# Designing a minibinder for an Hpt domain-containing protein

The target is an Hpt domain-containing protein: MAEDAAVLNEAHLDRQTMHNEALKVEILSLFVTEADRLLNQVKEAKTSSARGERVHALKGLARNVGAERLALAAARTEERLKAEGCDLAPLEAAVQEVVRYLART

The starting binder is: FRKIINILEKLLKMYEEDPNVDEERVINVLEFILDAVSDDKELSEKVKEVLETAKSAEEAVLRIYEIFTQ

Predicted structure:
């Protein structure tokens, strides 16, 4: 299932940004900045509740722009926060993947 | 907050140029902004209140723009 998800669903992104290139540029700029910020906040959070809030926000950002692999990683991390010992490495890898993808385009 | 203001200005410009802006997509962009400011509880509550009470997507854009430009 994760292997079928796109790093970035370009068709979704184009629809979400109403085929407006200037809007798309601005949304992606905010996404990259905020994904990095939210990931750091997840890593630094002192409570499971605060961490969950930041993971949820990151999931929302990812779903909105079409970062499907990141959205799946965030959803899995969100579920694992209900269980102890959550491993954040998959979430971090997914953020790095989409940021690298966007830097190439 | 410059990137958020830029997005809101682009949305307002779209309303000036196209009478048939897709309200669902505009609301989704505003929800994207809500998620982006989720770490500021006061700000995110203000944005959420606008999304819950605005009678149109264009009204919501204008009211959220005022939040970030004051």
């Amino acid at each position: 299932m994760a292997e079928d998800a796109a790093v970035l669903n370009e068709a979704h992104l184009d629809r979400q940004t109403m085929h407006n290139e200037a809007l798309k540029v601005e949304i992606l700029s905010l996404f990259v900045t905020e994904a990095d910020r939210l990931l750091n906040q997840v890593k630094e959070a002192k409570t499971s509740s605060a961490r969950g809030e930041r993971v949820h926000a990151l999931k929302g950002l990812a779903r909105n722009v079409g970062a499907e692999r990141l959205a799946l990683a965030a959803a899995r991390t969100e579920e694992r926060l209900k269980a102890e010992g959550c491993d954040l490495a998959p979430l971090e890898a997914a953020v790095q993947e989409v940021v690298r993808y966007l830097a190439r385009t | 907050f410059r990137k958020i203001i830029n997005i809101l200005e682009k949305l307002l410009k779209m309303y000036e140029e196209d009478p048939n802006v897709d309200e669902e997509r505009v609301i989704n962009v505003l929800e994207f902004i809500l998620d982006a400011v989720s770490d500021d509880k006061e700000l995110s509550e203000k944005v959420k209140e606008v999304l819950e009470t605005a009678k149109s997507a264009e009204e919501a854009v204008l009211r959220i723009y005022e939040i970030f430009t004051q």

Nothing here is measured in a lab: the structures and the effects of the substitutions are all computed predictions.

## Step 1

Binder Lys3 touches target Ser29, Leu30 and Thr33, Arg25 meets target Arg15 and Met18, and Asp39 salt-bridges target Arg37. If we swap in Lys3Thr+Arg25Pro+Asp39Ser, does the binder hold on any differently?

Yes, its predicted hold weakens, so the starting design stays. Ser39 loses the salt bridge, and proline, lacking a backbone NH, may disturb the binder's second helix.

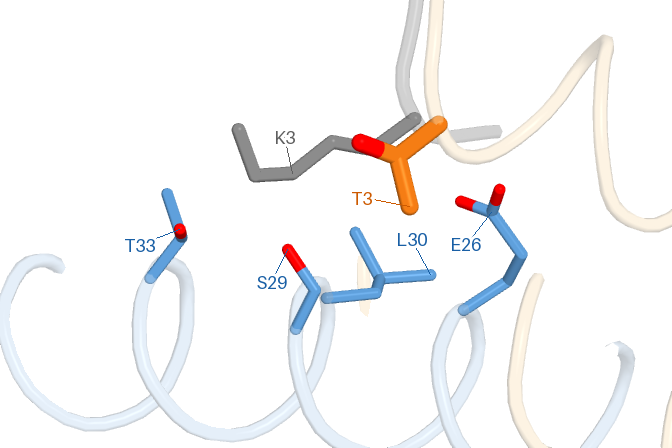
Lys3Thr, with the old side chain gray, the new one orange, and target Glu26, Ser29, Leu30 and Thr33 blue. Each close-up shows one of several predicted models, with close polar atoms joined by dashes; a bond that most other predictions lack is treated as absent in the text.

## Step 2

Along the binder's first helix, Lys3 and Ile7 touch target Leu30, while Ile7 and Lys10 touch target Glu26. Is Lys3Arg+Ile7Leu+Lys10Tyr expected to keep, gain or lose binding?

It is expected to lose heavily. Leu7 and Tyr10 contact target Leu23 but not Glu26, whose hydrogen bond with binder Asn6 also disappears. The helix may sit less snugly.

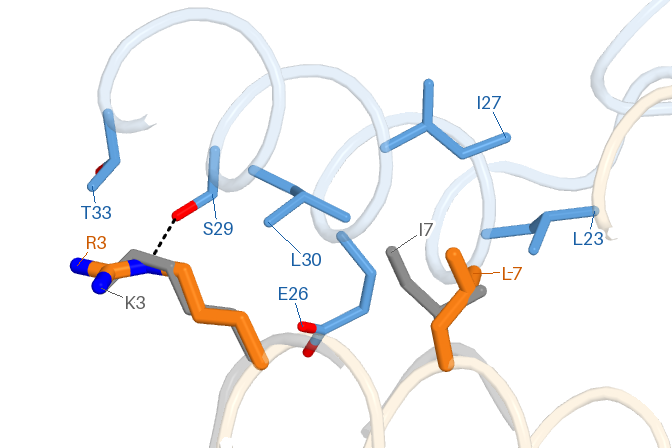
Lys3Arg+Ile7Leu beside target Leu23, Glu26, Ile27 and Leu30.

## Step 3

Binder Lys3 rests against target Ser29, Leu30 and Thr33, and second-helix Asp35 against target Gly60 and Leu61. Is Lys3Asn+Asp35Tyr better, worse or the same for predicted binding?

Better, and it becomes the best design so far. Asn3 hydrogen-bonds to target Glu26 and Ser29, while Tyr35 adds target Ala57. A short amide may suit the polar patch, and a ring the small nonpolar residues, but their contributions cannot be separated.

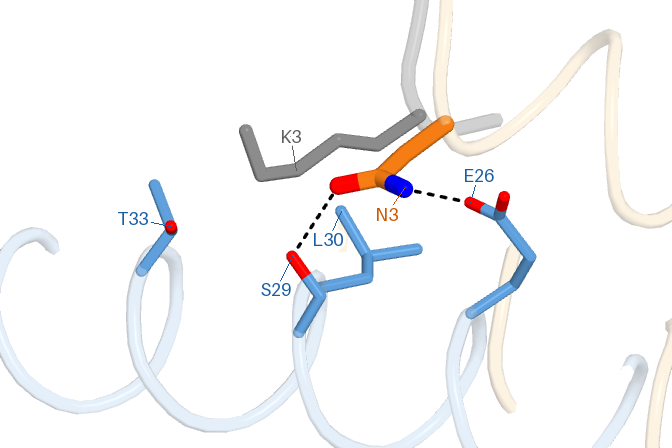
Lys3Asn beside target Glu26, Ser29, Leu30 and Thr33.

## Step 4

Binder Arg25 touches target Arg15 and Met18, while second-helix Phe32 nestles among target Ile27, Leu30, Phe31, Leu61, Asn64 and Val65. True or false: Arg25Leu+Phe32Gln would favor binding?

False; predicted binding falls sharply. Gln32 hydrogen-bonds to the backbone of target Ile27 but keeps only Leu61 as a packing partner. A polar amide probably fills this largely hydrophobic pocket poorly.

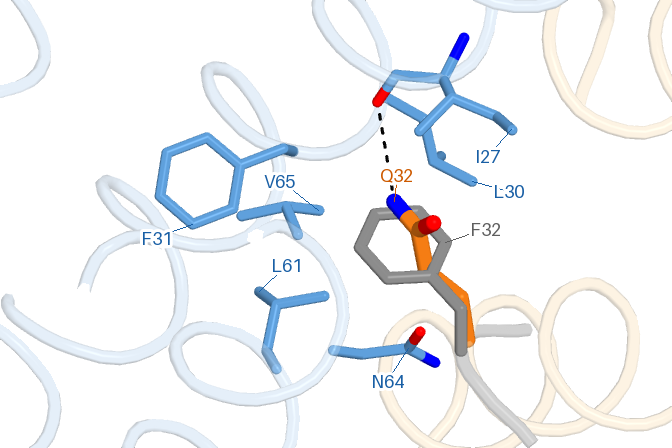
Phe32Gln among target Ile27, Leu30, Phe31 and Leu61.

## Step 5

Binder Arg25 lies near the similarly charged target Arg15, and Tyr35 covers target Ala57, Gly60 and Leu61. Is Arg25Glu+Tyr35Ser a gain, a loss or a wash?

A large predicted loss, despite removing the like-charge pairing. Ser35 reaches only target Leu61, and hydrogen bonds to target Asn64 and Gln41 vanish, suggesting a looser second helix.

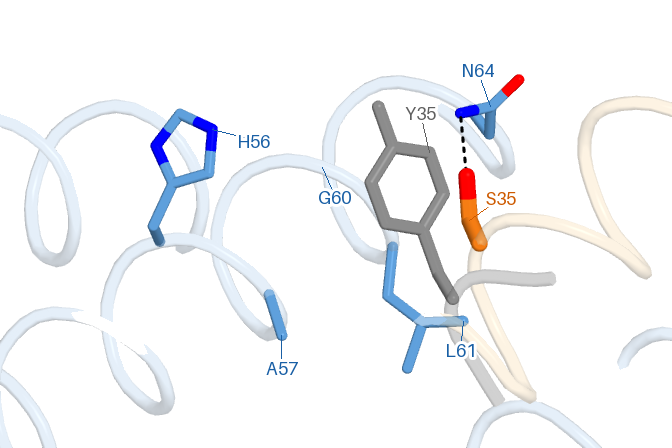
Tyr35Ser beside target Ala57, Gly60 and Leu61.

## Step 6

Binder Asn3 hydrogen-bonds to target Glu26 and Ser29, and Arg25 touches target Arg15 and Met18. Does swapping in Asn3Leu+Arg25Pro change the binder's hold?

Yes, the modelled hold is much weaker. Leu3 cannot make those side-chain bonds, binder Asn6 loses its bond to target Glu26, and Pro25 retains only target Met18. Both helices may suffer.

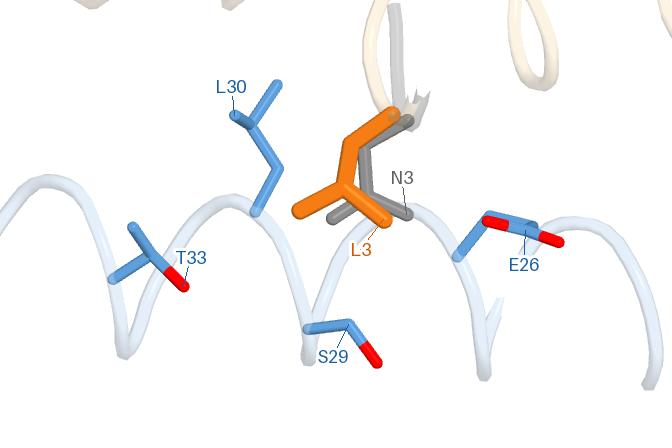
Asn3Leu beside target Glu26, Ser29 and Leu30.

## Step 7

Binder Arg25 leans on target Arg15 and Met18, and Tyr35 on target Ala57, Gly60 and Leu61. Should we expect Arg25Ser+Tyr35Ala to keep, gain or lose binding?

Expect a large loss. Ser25 hydrogen-bonds to the backbone of target Arg15, but Ala35 touches only target Leu61. Shortening both side chains may sacrifice too much packing.

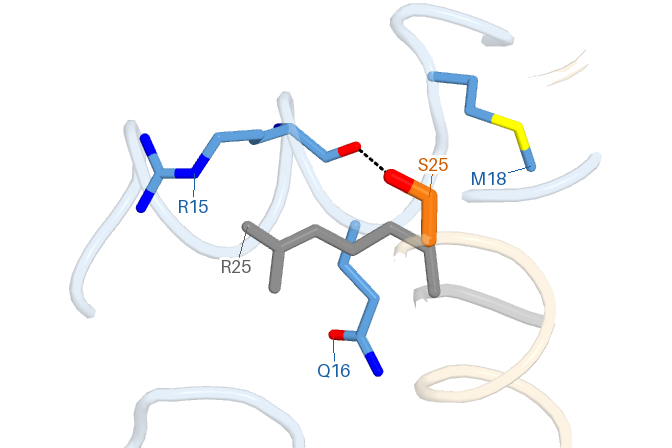
Arg25Ser beside target Arg15, Gln16 and Met18.

## Step 8

Binder Met14, on the first helix, touches target Met18, and Phe32 fills the hydrophobic pocket. True or false: Met14Ser+Phe32Trp would improve binding?

False; it is predicted to bind far worse. Trp32 keeps the same partners, while Ser14 loses target Met18 and binder Tyr35 loses target Ala57. Lost methionine packing or an oversized ring could be responsible.

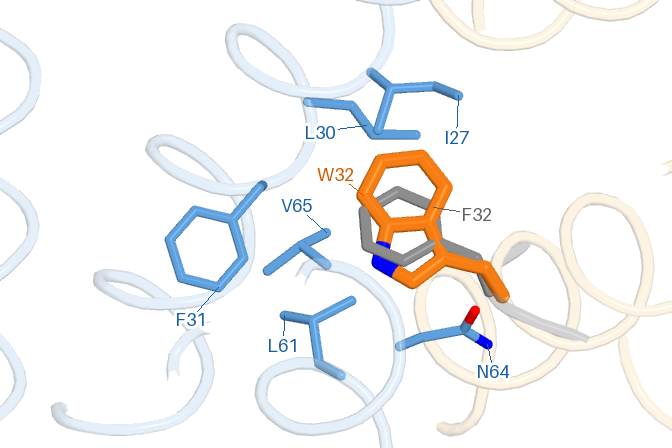
Phe32Trp among target Ile27, Phe31, Leu61 and Val65.

## Step 9

Binder Val21 grazes target Met18, Val29 touches target Ile27, and loop residue Asp39 bonds to target Arg37 and Gln41. Val21Thr+Val29Ile+Asp39Ser: gain, loss or wash?

A predicted wash, and it is not kept. Thr21 and Ile29 preserve their predecessors' contacts. Ser39 gives up the salt bridge, which therefore looks dispensable.

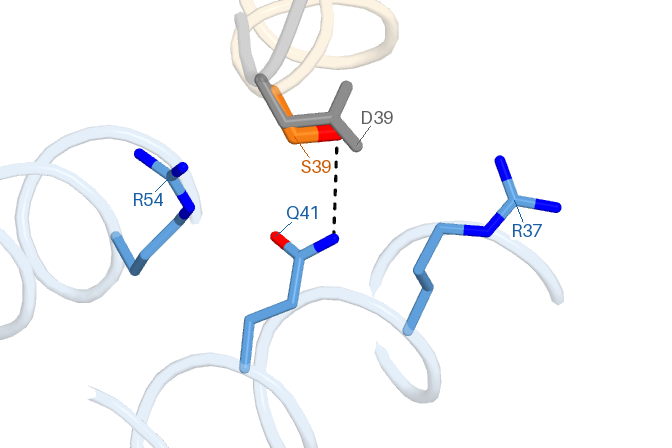
Asp39Ser beside target Arg37, Gln41 and Arg54.

## Step 10

Binder Phe32 occupies the pocket, and Tyr35 covers target Ala57, Gly60 and Leu61. With Phe32Gln+Tyr35Glu, does the binder hold on differently?

Yes, it is predicted to lose hold. Gln32 hydrogen-bonds to target Glu34 and Asn64, and Glu35 salt-bridges target Arg37 and Arg54. These polar links apparently cannot replace the lost aromatic packing.

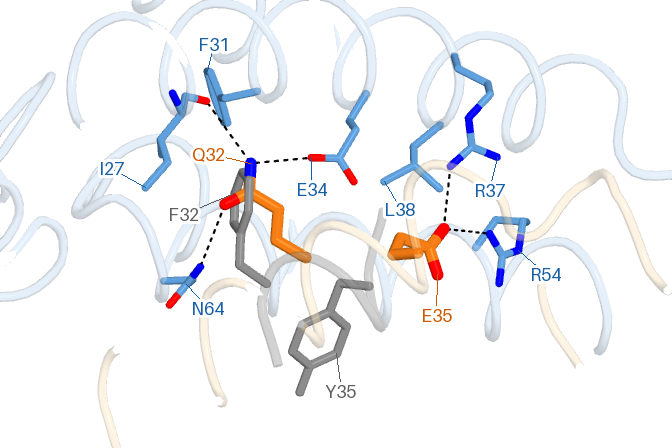
Phe32Gln+Tyr35Glu beside target Glu34, Arg37, Arg54 and Asn64.

## Step 11

Binder Ile4 touches target Leu30, Lys10 salt-bridges target Glu26, and Glu31 skims target Asn64. Is Ile4Ala+Lys10Arg+Glu31Phe likely to keep, gain or lose binding?

It is predicted to lose binding. Ala4 scarcely reaches target Leu30, Arg10 lacks the salt bridge, and binder Phe31 finds no stable partner. The variant seems to surrender contacts without compensation.

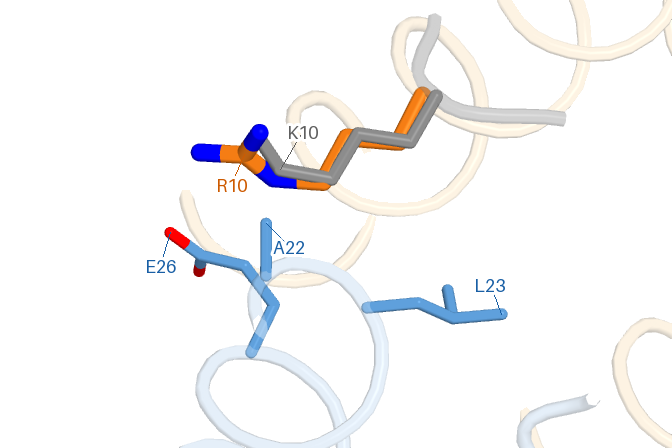
Lys10Arg beside target Ala22, Leu23 and Glu26.

## Step 12

Binder Ile4 rests on target Leu30, while Arg25 and Val26 share target Met18. Is Ile4Arg+Arg25Asp+Val26Ile better, worse or the same?

Far worse in predicted binding. All those contacts survive, and Arg4 salt-bridges target Glu34, but it also approaches target Arg37. That repulsion may hurt, as may Asp25 losing touch with target Arg15.

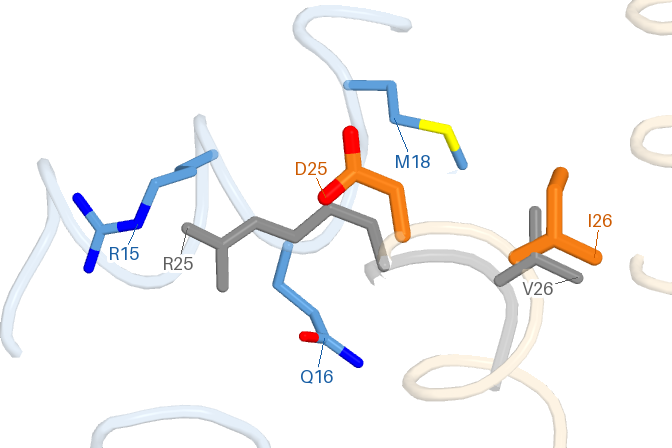
Arg25Asp+Val26Ile beside target Arg15, Gln16 and Met18.

## Step 13

Binder Ala36 touches target Leu30 and Glu34 and makes a backbone hydrogen bond with Arg37; binder Ser38 only brushes the target. True or false: Ala36Gln+Ser38Gly would favor binding?

False; computed binding drops steeply. Gln36 keeps the packing but loses the bond, and Gly38 has no lasting contact. Crowding by glutamine or a floppier loop could explain this.

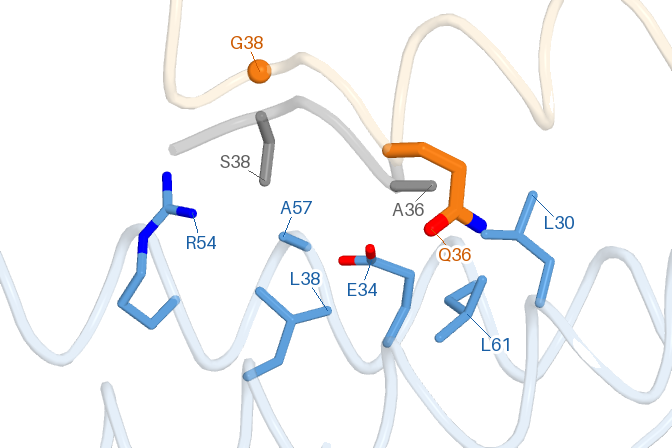
Ala36Gln+Ser38Gly beside target Leu30, Glu34, Leu38 and Arg54.

## Step 14

Binder Asn3 bonds to target Glu26 and Ser29, and Tyr35 lies over target Ala57, Gly60 and Leu61. Is Asn3Arg+Tyr35Thr a gain, a loss or a wash?

A predicted loss. Thr35 keeps the same neighbors, whereas Arg3 forfeits the hydrogen bonds. Those bonds may matter here, though threonine's smaller surface could too.

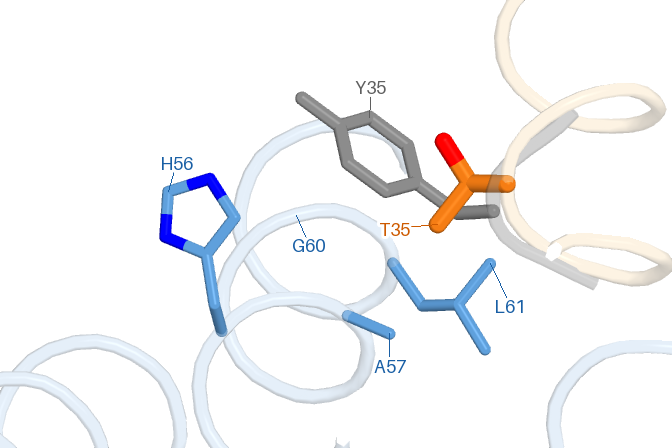
Tyr35Thr beside target His56, Ala57, Gly60 and Leu61.

## Step 15

Binder Phe1 has no stable target contact, while Lys10 and Asp39 salt-bridge target Glu26 and Arg37, respectively. If we swap in Phe1His+Lys10Ile+Asp39Ser, does the hold change?

Yes, the predicted hold improves, making this the best design so far. Both salt bridges go, Ile10 stays against target Ala22 and Leu23, Ser39 hydrogen-bonds to target Gln41, and His1 remains unengaged. Isoleucine may suit its nonpolar neighbors better, but no substitution is tested alone.

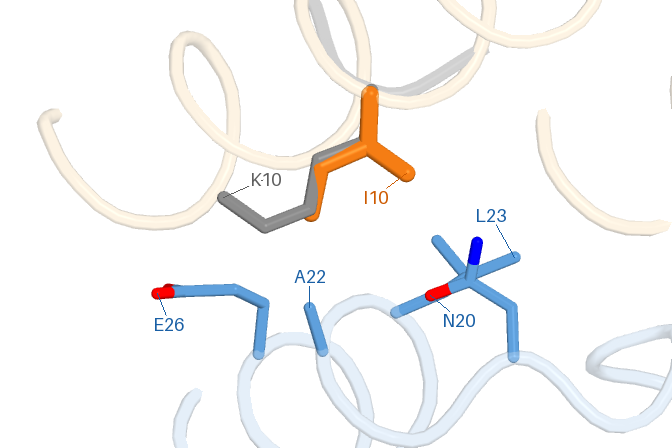
Lys10Ile beside target Asn20, Ala22, Leu23 and Glu26.

## Step 16

Binder Val26 touches target Met18, Phe32 fills the pocket, and Ser38 grazes target Leu38 and Ala57. Is Val26Ile+Phe32Leu+Ser38Asp expected to keep, gain or lose binding?

It is expected to lose binding, although Asp38 salt-bridges target Arg54. Leu32 misses target Leu30, Phe31 and Val65, suggesting that the pocket needs shape as well as hydrophobicity.

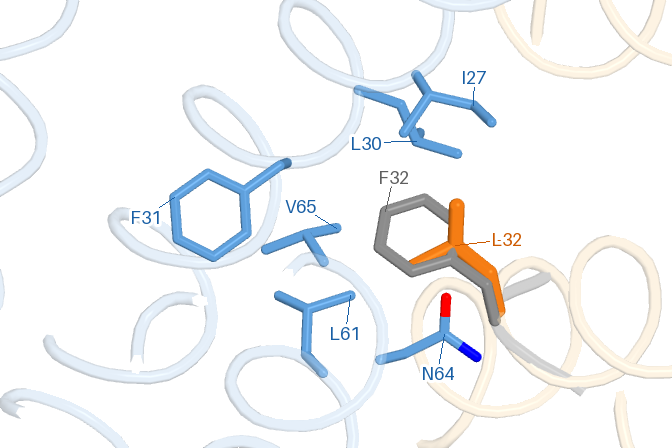
Phe32Leu among target Ile27, Leu30, Phe31 and Val65.

## Step 17

Binder Ile7 touches target Leu23, Glu26 and Ile27, and loop residue Asp22 skims target Met18. Is Ile7Val+Asp22Ser better, worse or the same?

Predicted binding is about the same, so the best design so far stays. Both new residues keep the old partners, and valine, also branched and nonpolar, seems an adequate stand-in.

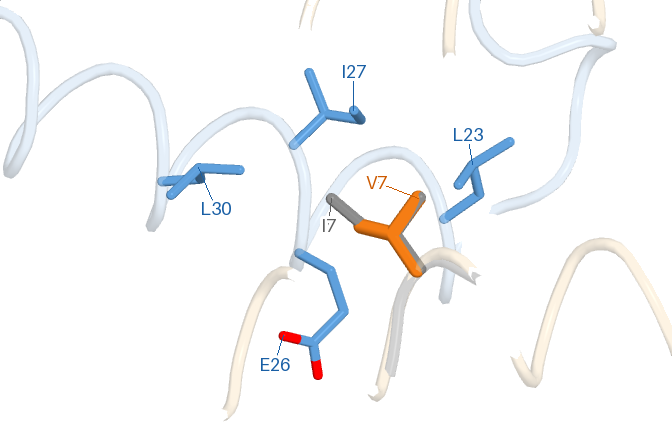
Ile7Val beside target Leu23, Glu26, Ile27 and Leu30.

## Step 18

Binder Val26 meets target Met18, Phe32 sits in the pocket, and Tyr35 covers target Ala57, Gly60 and Leu61. True or false: Val26Gln+Phe32Lys+Tyr35Asp would favor binding?

False; predicted binding is far worse, and the binder docks differently. Lys32 moves to target Ala22 and Leu23, while Gln26 and Asp35 make no consistent contact. The cost of burying a charge plausibly drives the rearrangement.

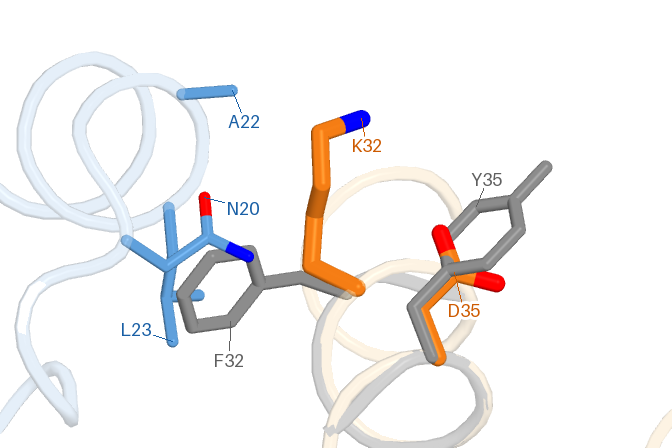
Phe32Lys+Tyr35Asp with target Asn20, Ala22 and Leu23, the old binder overlaid on the new pose.

## Step 19

Binder Asn3 bonds to target Glu26 and Ser29, and Tyr35 touches target Ala57, Gly60 and Leu61. The binder's own Ala57, in its fourth helix, has no regular target partner. Asn3Lys+Tyr35Asp+Ala57Pro: gain, loss or wash?

A predicted wash, and it is not kept. Lys3 loses the hydrogen bonds, Asp35 loses target Ala57, and Pro57 stays unengaged. The contacts do not explain why reversing step 3 makes so little difference here.

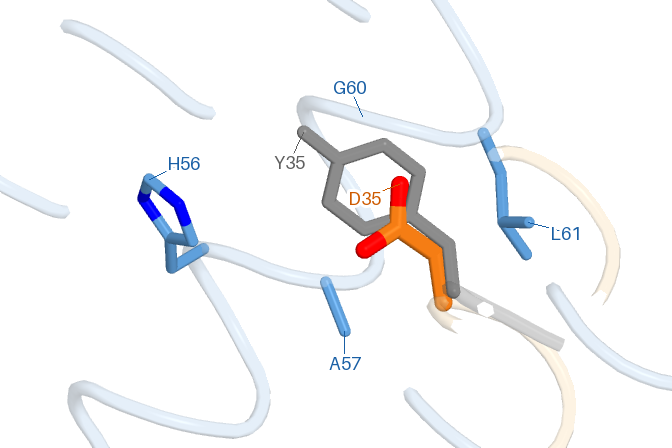
Tyr35Asp beside target His56, Ala57, Gly60 and Leu61.

## The best design overall

The design from step 15 carries Phe1His+Lys3Asn+Lys10Ile+Asp35Tyr+Asp39Ser and is predicted to bind far better than the start.

Its sequence is: HRNIINILEILLKMYEEDPNVDEERVINVLEFILYAVSSDKELSEKVKEVLETAKSAEEAVLRIYEIFTQ

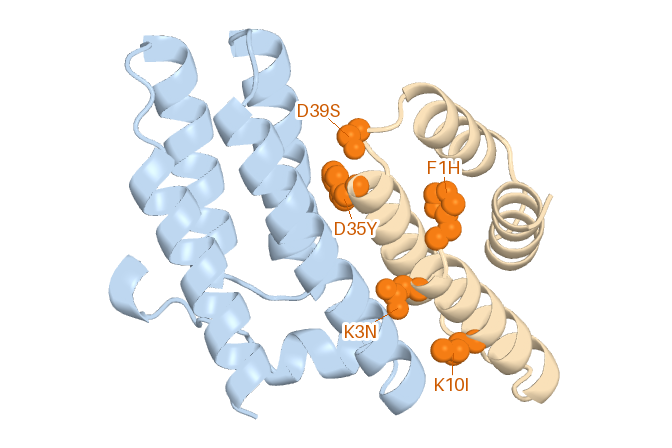
The final complex, with the target pale blue, the binder pale orange and the changed side chains as orange spheres.

## What this target wants from a binder

The predictions favor a nonpolar interface built around binder Phe32, in the pocket formed by target Ile27, Leu30, Phe31, Leu61, Asn64 and Val65. They also favor keeping binder Arg25, which finishes against target Met18 and hydrogen-bonded to target Gln16. Every variant replacing either residue fares worse, though always alongside other substitutions.

On the binder's first helix, the favored pattern is branched nonpolar side chains: Ile4, isoleucine or valine at position 7, and Ile10. Binder Asn3 and Asn6 add hydrogen bonds to target Glu26. Binder Asn3 and Tyr35 help as a pair, but appear replaceable in a later background. Serine suffices at binder position 39.

The predictions argue against polar, charged or differently sized replacements for binder Phe32, and suggest caution about shrinking binder Met14 or enlarging binder Ala36. Avoid trading packing for salt bridges: the variants that gain new ones all fare worse, while the best design gives them up.